Substitutions in a minibinder against Cas2

The target was the CRISPR-associated endoribonuclease Cas2 from Erysipelotrichales.

Target sequence: MKKYTKGLKYGGNMYLIVIYDIKQEENYTKRQRYVFKTCKKYLTHIQNSVFEGELDRAQYLSLSSELKKYLIEDIDSCIIFSARNNVWMKKDFITRKLEGNDQFI

Starting binder sequence: QKYVEFEVTLTIFRKGKWYPGPFKIKFDKDEKEKKIKERLKKIKEIMLNEIKKHLKKIFSKSFWKKAEKVLSAFMEPVYEIFLALKKQ

Modelled complex:
Amino acid sequence: MKKYTKGLKYGGNMYLIVIYDIKQEENYTKRQRYVFKTCKKYLTHIQNSVFEGELDRAQYLSLSSELKKYLIEDIDSCIIFSARNNVWMKKDFITRKLEGNDQFI
Amino acid sequence: QKYVEFEVTLTIFRKGKWYPGPFKIKFDKDEKEKKIKERLKKIKEIMLNEIKKHLKKIFSKSFWKKAEKVLSAFMEPVYEIFLALKKQ
């Protein structure tokens, strides 16, 4: 049986959405700045603590490694949603969904 | 070429590490639309449960609402992409 992945790419670029919540605990201002700047380096800011973009594997590993330096286990939250083949993850569609809700932060 | 495959992943920072929950979604091109919708709903429910497990330790109502909204927006176009791929 042959597998065909038309419209999907293995080992290629990934589309990501990163969301996080940095708690107001030890070194909050520094941790918040570092996490925000790290995400800005690799991704595009959508709103609040939500970022999206397209990265290759090396960029993804760099992003995840850098984020770990300032996230505190059992205190901070960070989730990465990812998909291979960015054709089906439209930025405009996701932005509209997020804008249709009141801000919580 | 009987299958269409794409990958969707939920990765959570927990206990100082990244915990990926990889999902590979493989569709038979002849599979009925209703069954595709059911499979996608189950995947979304599994991802929601993983997020809930994380939040049991670290309560944040605002983060839960953000995560649920982002997951919904992330999963909604998958059906539309399947339809486009099926027509090829």

All structures and binding outcomes here were computed, with no affinity measurements behind them.

We began with A73G in the binder's second helix, where alanine rested against target K97. Predicted binding was unchanged, and the starting design remained the parent. Glycine made no lasting contact, the pose shifted, and binder E76 lost its salt bridge to target K97, so these contacts seemed dispensable.

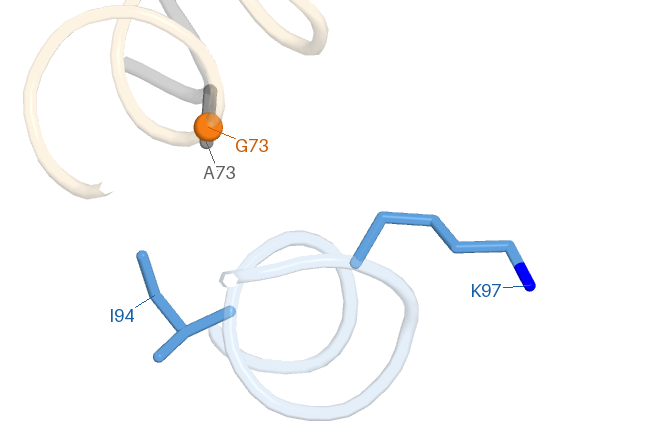
A73G near target I94 and K97, with the old side chain gray, the new one orange and target residues blue. The close-ups each come from a single predicted structure, whose polar contacts are dashed; only those that persist from model to model count as bonds in the text.

K65R, in the same helix, replaced a lysine with no stable target contact. It scored level with the parent and was dropped. Arginine kept the positive charge and likewise found no partner.

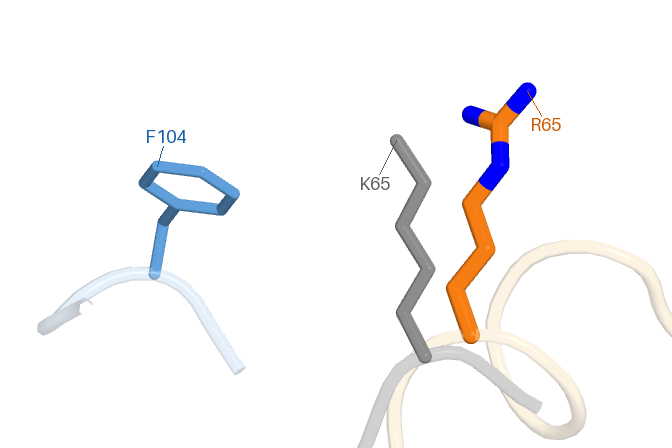
K65R with target F104.

F6I/K24F changed a first-strand phenylalanine that grazed target L8 and W88, and a second-strand lysine that had no steady partner. This variant was predicted to bind more tightly and became the parent. I6 only brushed target R84 and F24 made no persistent contact, but the pose moved and binder P77 met target Y15. Reseating may have helped, though neither substitution could be credited alone.

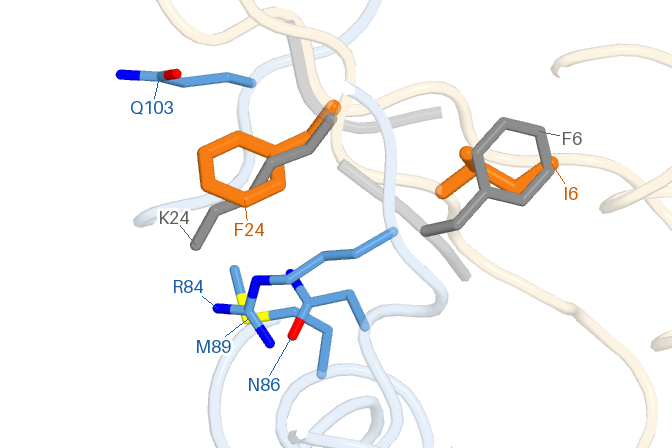
F6I/K24F with target R84, N86, M89 and Q103, the old binder overlaid on the new pose.

Next came E5L/F13W in the first strand. E5 made a backbone hydrogen bond with target N86, while F13 lay against target K68 and L71 and paired with the C78 backbone. The prediction was a tie, so the parent stayed. Tryptophan kept those contacts, packed against C78 and hydrogen-bonded to the target I72 backbone, while L5 lost contact. The site apparently had room for a larger aromatic ring.

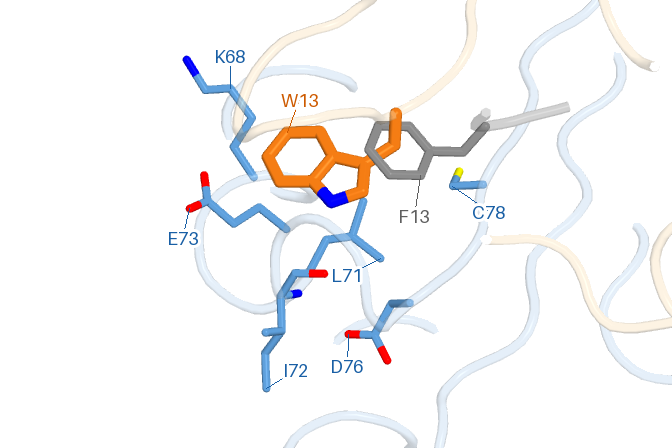
F13W with target K68, L71, I72, E73, D76 and C78.

T11S/I12T/R39K/A67S spanned the first strand and both helices. T11 paired with the backbone of target I80, I12 leaned on I79, R39 had no steady partner, and A67 skimmed target I19, I79 and F81. Predicted binding was reduced, and the variant was discarded. S11 kept the pairing, but T12 only grazed the target. Placing hydroxyl groups at positions 12 and 67, beside a hydrophobic surface, was a plausible cost.

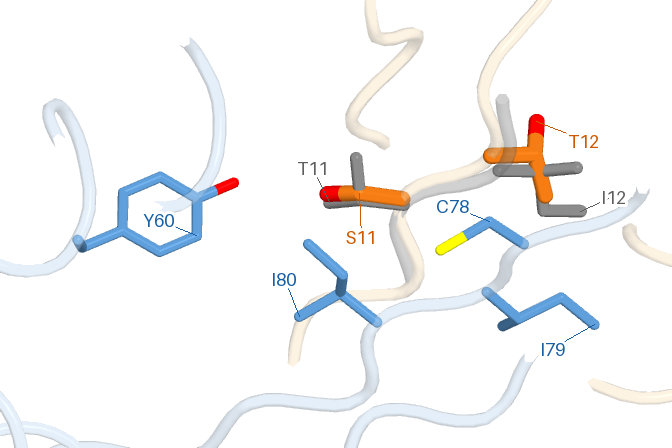
T11S/I12T with target Y60, C78, I79 and I80.

In E5L/E7W/W18L/I43R, E5 had paired with target N86, and its strand neighbor E7 had made backbone and salt-bridge contacts with target R84. Second-strand W18 had nestled among target S64, L67, K68, L71, C78 and I80, hydrogen-bonding to the S64 backbone, while first-helix I43 had no regular contact. This variant came out far behind in the prediction and was set aside. The pose shifted, W7 could not form the salt bridge, and L18 lost all of tryptophan's contacts. Emptying that pocket probably mattered greatly, although the substitutions were not separated.

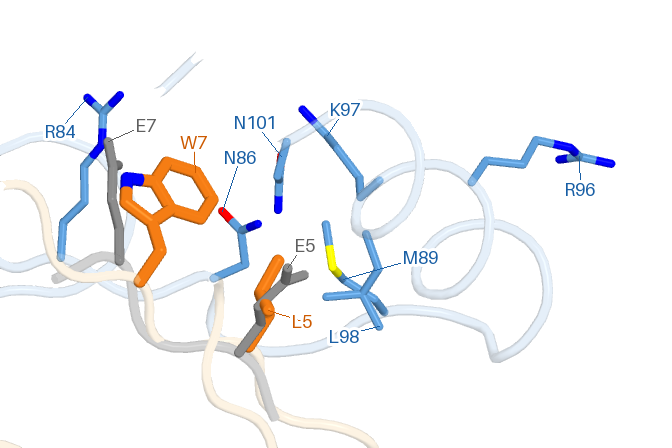
E5L/E7W with target R84, N86, M89, R96, K97, L98 and N101.

P77V replaced a second-helix proline that sat against target Y15. It was predicted to strengthen binding and gave us a new parent. Valine touched the same tyrosine, so the contacts did not explain the gain. Restoring the backbone amide hydrogen that proline lacks may have steadied the helix.

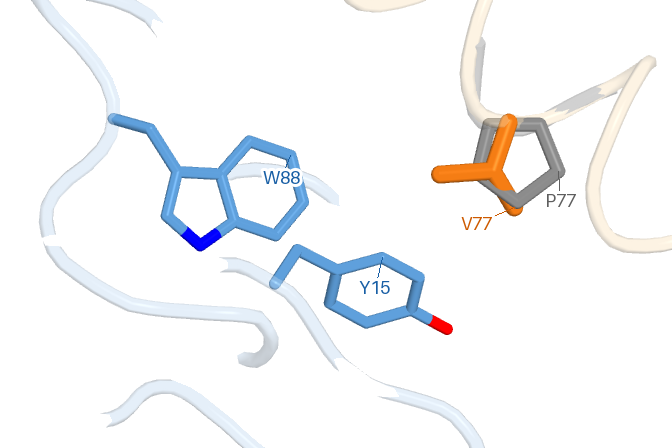
P77V with target Y15 and W88, the old binder overlaid on the new pose.

We then had E7S/V8I/L71N/F74A. In the first strand, E7 held target R84 and V8 brushed S82 and A83; in the second helix, L71 touched target F81, and F74 covered Y15, I17, F81, S82 and A83. The variant scored far below the parent and went no further. S7 kept only its backbone bond, I8 still grazed the target, polar N71 lay against F81, and A74 reached F81 alone. Lost hydrophobic cover and the missing salt bridge were both likely contributors.

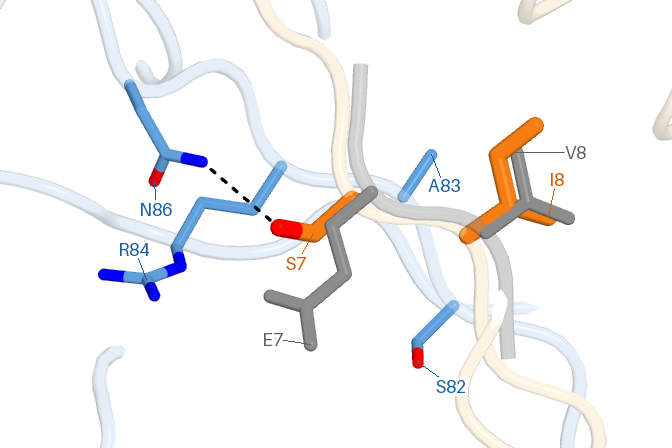
E7S/V8I with target S82, A83, R84 and N86.

L85S changed a leucine late in the second helix that rested on target N85. Predicted binding held steady, and the parent was retained. Serine hydrogen-bonded to N85 instead, suggesting that this polar neighbor accepted either kind of contact.

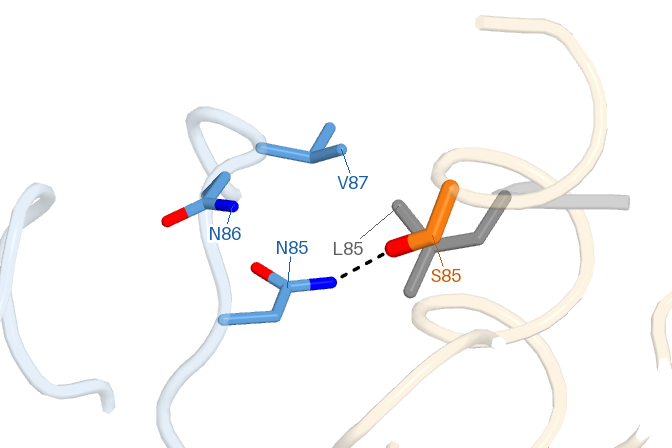
L85S with target N85, N86 and V87.

K15N/F74V altered a loop lysine that skimmed target E73 and D74, along with the phenylalanine spread over the target's Y15 and F81 patch. It was predicted to bind more weakly and was not kept. N15 skimmed the same residues, but V74 touched only F81, and binder V77 lost target Y15. As with alanine, a smaller side chain at 74 seemed unable to fill the site, though losing lysine's charge near acidic residues could also have counted.

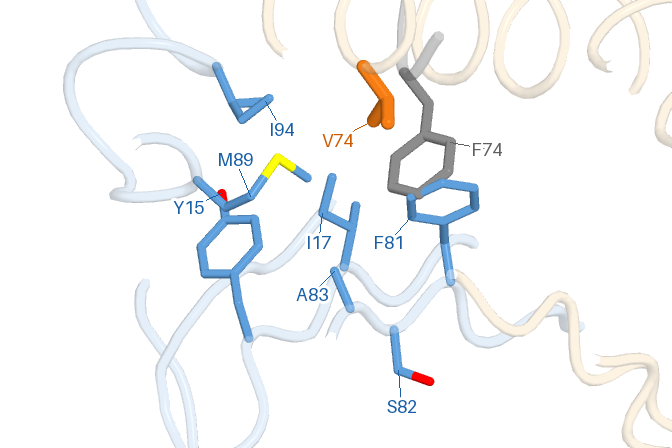
F74V with target Y15, I17, F81, S82, A83, M89 and I94.

I6L swapped a first-strand isoleucine in light contact with target A83 and R84. It tied with the parent in the prediction and was left behind. Leucine settled against target N85, apparently an even trade.

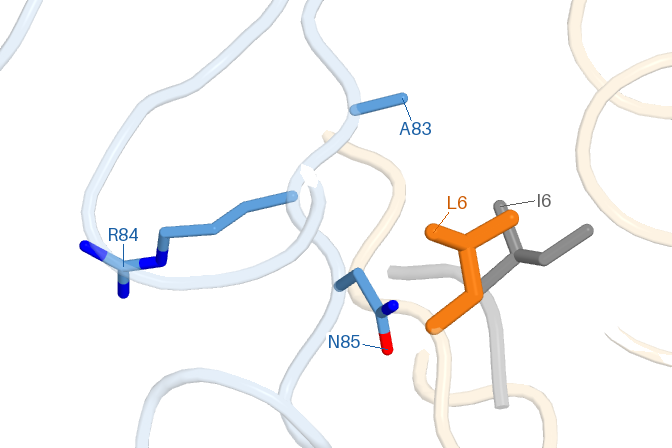
I6L with target A83, R84 and N85.

F23Y modified a second-strand ring with no sustained target contact. Predicted binding was unchanged, as was the parent. Tyrosine's added hydroxyl found no steady partner on the target.

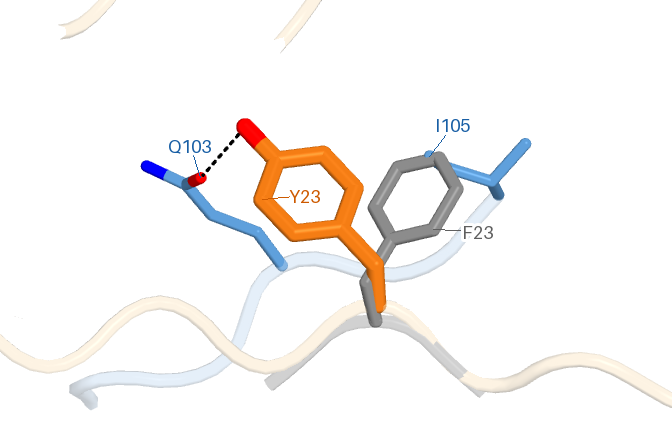
F23Y with target Q103 and I105, the old binder overlaid on the new pose.

G21I/I25V/I81M/A84S changed two second-strand and two second-helix positions. Of these, only I81 reached the target, grazing A83. Predicted binding was improved, and this variant took over as parent. M81 packed properly against target A83, while the other new residues made no lasting contact. Methionine's longer reach may have helped, but so might changes within the binder, such as replacing a strand glycine with strand-favoring isoleucine.

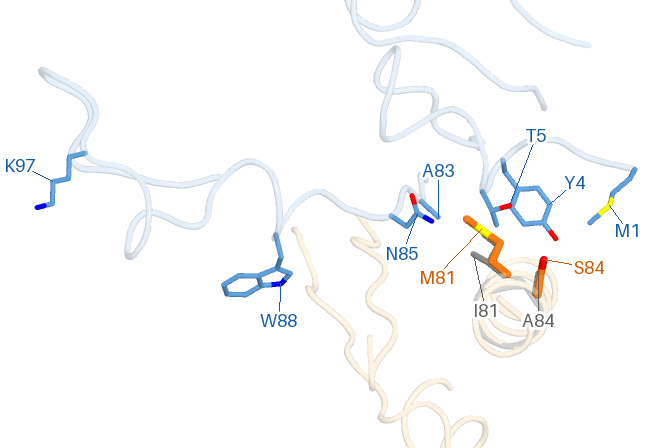
I81M/A84S with target M1, Y4, T5, A83, N85, W88 and K97.

In I51V/F59M, the first-helix isoleucine had lain on target I79 and F81, and the loop phenylalanine had brushed target K23 and S77. The variant scored about the same and was not adopted. V51 kept only I79, and M59 grazed S77. Binder M47 now met target F81, perhaps compensating for the shorter valine.

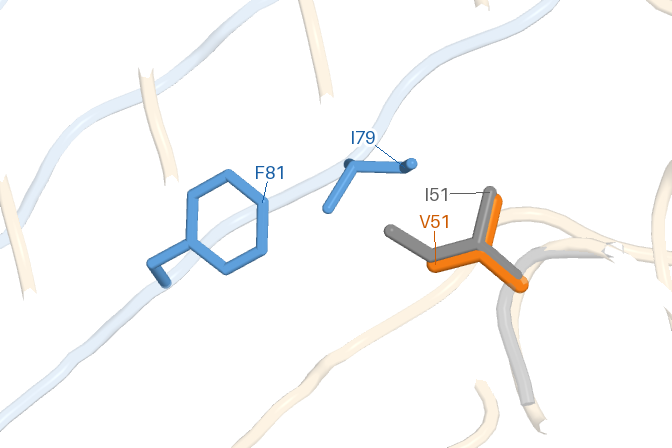
I51V with target I79 and F81.

E38K/I58Y/F59L/V70I followed. First-helix E38 had no steady partner; in the loop, I58 touched target D74 and hydrogen-bonded through its backbone to K23, while F59 made glancing contacts. Second-helix V70 sat on target I17, I19, V50 and F81. Predicted binding stayed level, and we kept the parent. Y58 lost the hydrogen bond and L59 lost contact, while I70 held valine's partners and added target L98. Gains and losses may have canceled.

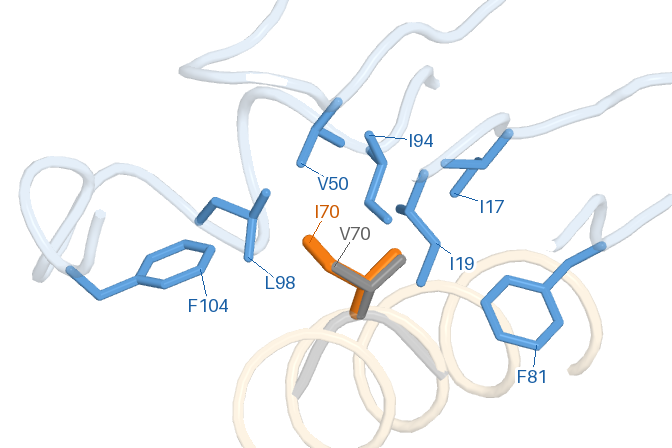
V70I with target I17, I19, V50, F81, I94, L98 and F104, the old binder overlaid on the new pose.

V8N replaced a first-strand valine that lightly touched target S82 and A83. It came out even in the prediction and was not carried forward. Asparagine touched them just as lightly, suggesting that the interface depended little on this side chain.

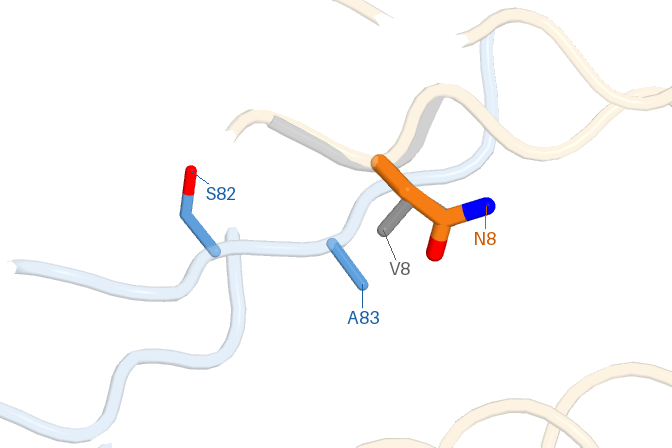
V8N with target S82 and A83.

The best design therefore combined F6I/K24F, P77V and G21I/I25V/I81M/A84S. It was predicted to bind far more tightly than the start, with a confidently modeled interface.

Final binder sequence: QKYVEIEVTLTIFRKGKWYPIPFFVKFDKDEKEKKIKERLKKIKEIMLNEIKKHLKKIFSKSFWKKAEKVLSAFMEVVYEMFLSLKKQ

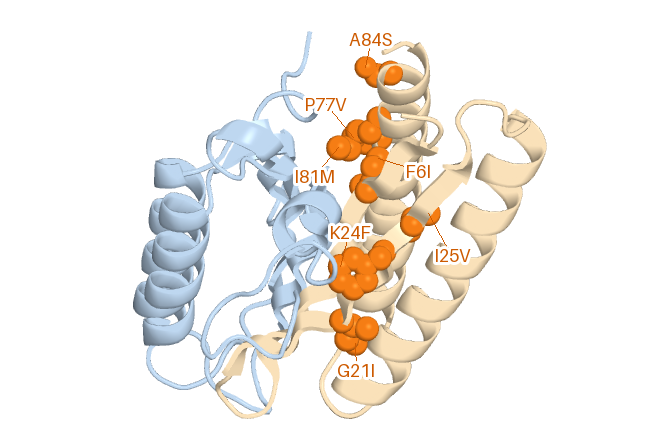
The final complex, with the target pale blue, the binder pale orange and side chains differing from the start as orange spheres.

Overall, the predictions favored a binder strand whose positions 7, 9, 11 and 13 paired with the backbone of target R84, S82, I80 and C78. Around it, they favored glutamate at 7 for target R84, an aromatic ring at 13, and tryptophan at 18 in the pocket by target L67, L71 and I80. The target's hydrophobic sheet, including I17, I19, I79 and F81, was covered by nonpolar binder residues at 10, 51, 55, 63, 70 and 71, together with the large ring of F74. Valine was preferred to proline at 77, against target Y15, and methionine at 81, against target A83, belonged to a favored combination.

Binder positions 6, 8, 23, 65, 73 and 85 tolerated the single changes tried. The predictions argued against shrinking W18 or F74, removing the charge at 7, or placing polar groups at 12, 67 and 71, though each of those warnings came from variants with several substitutions.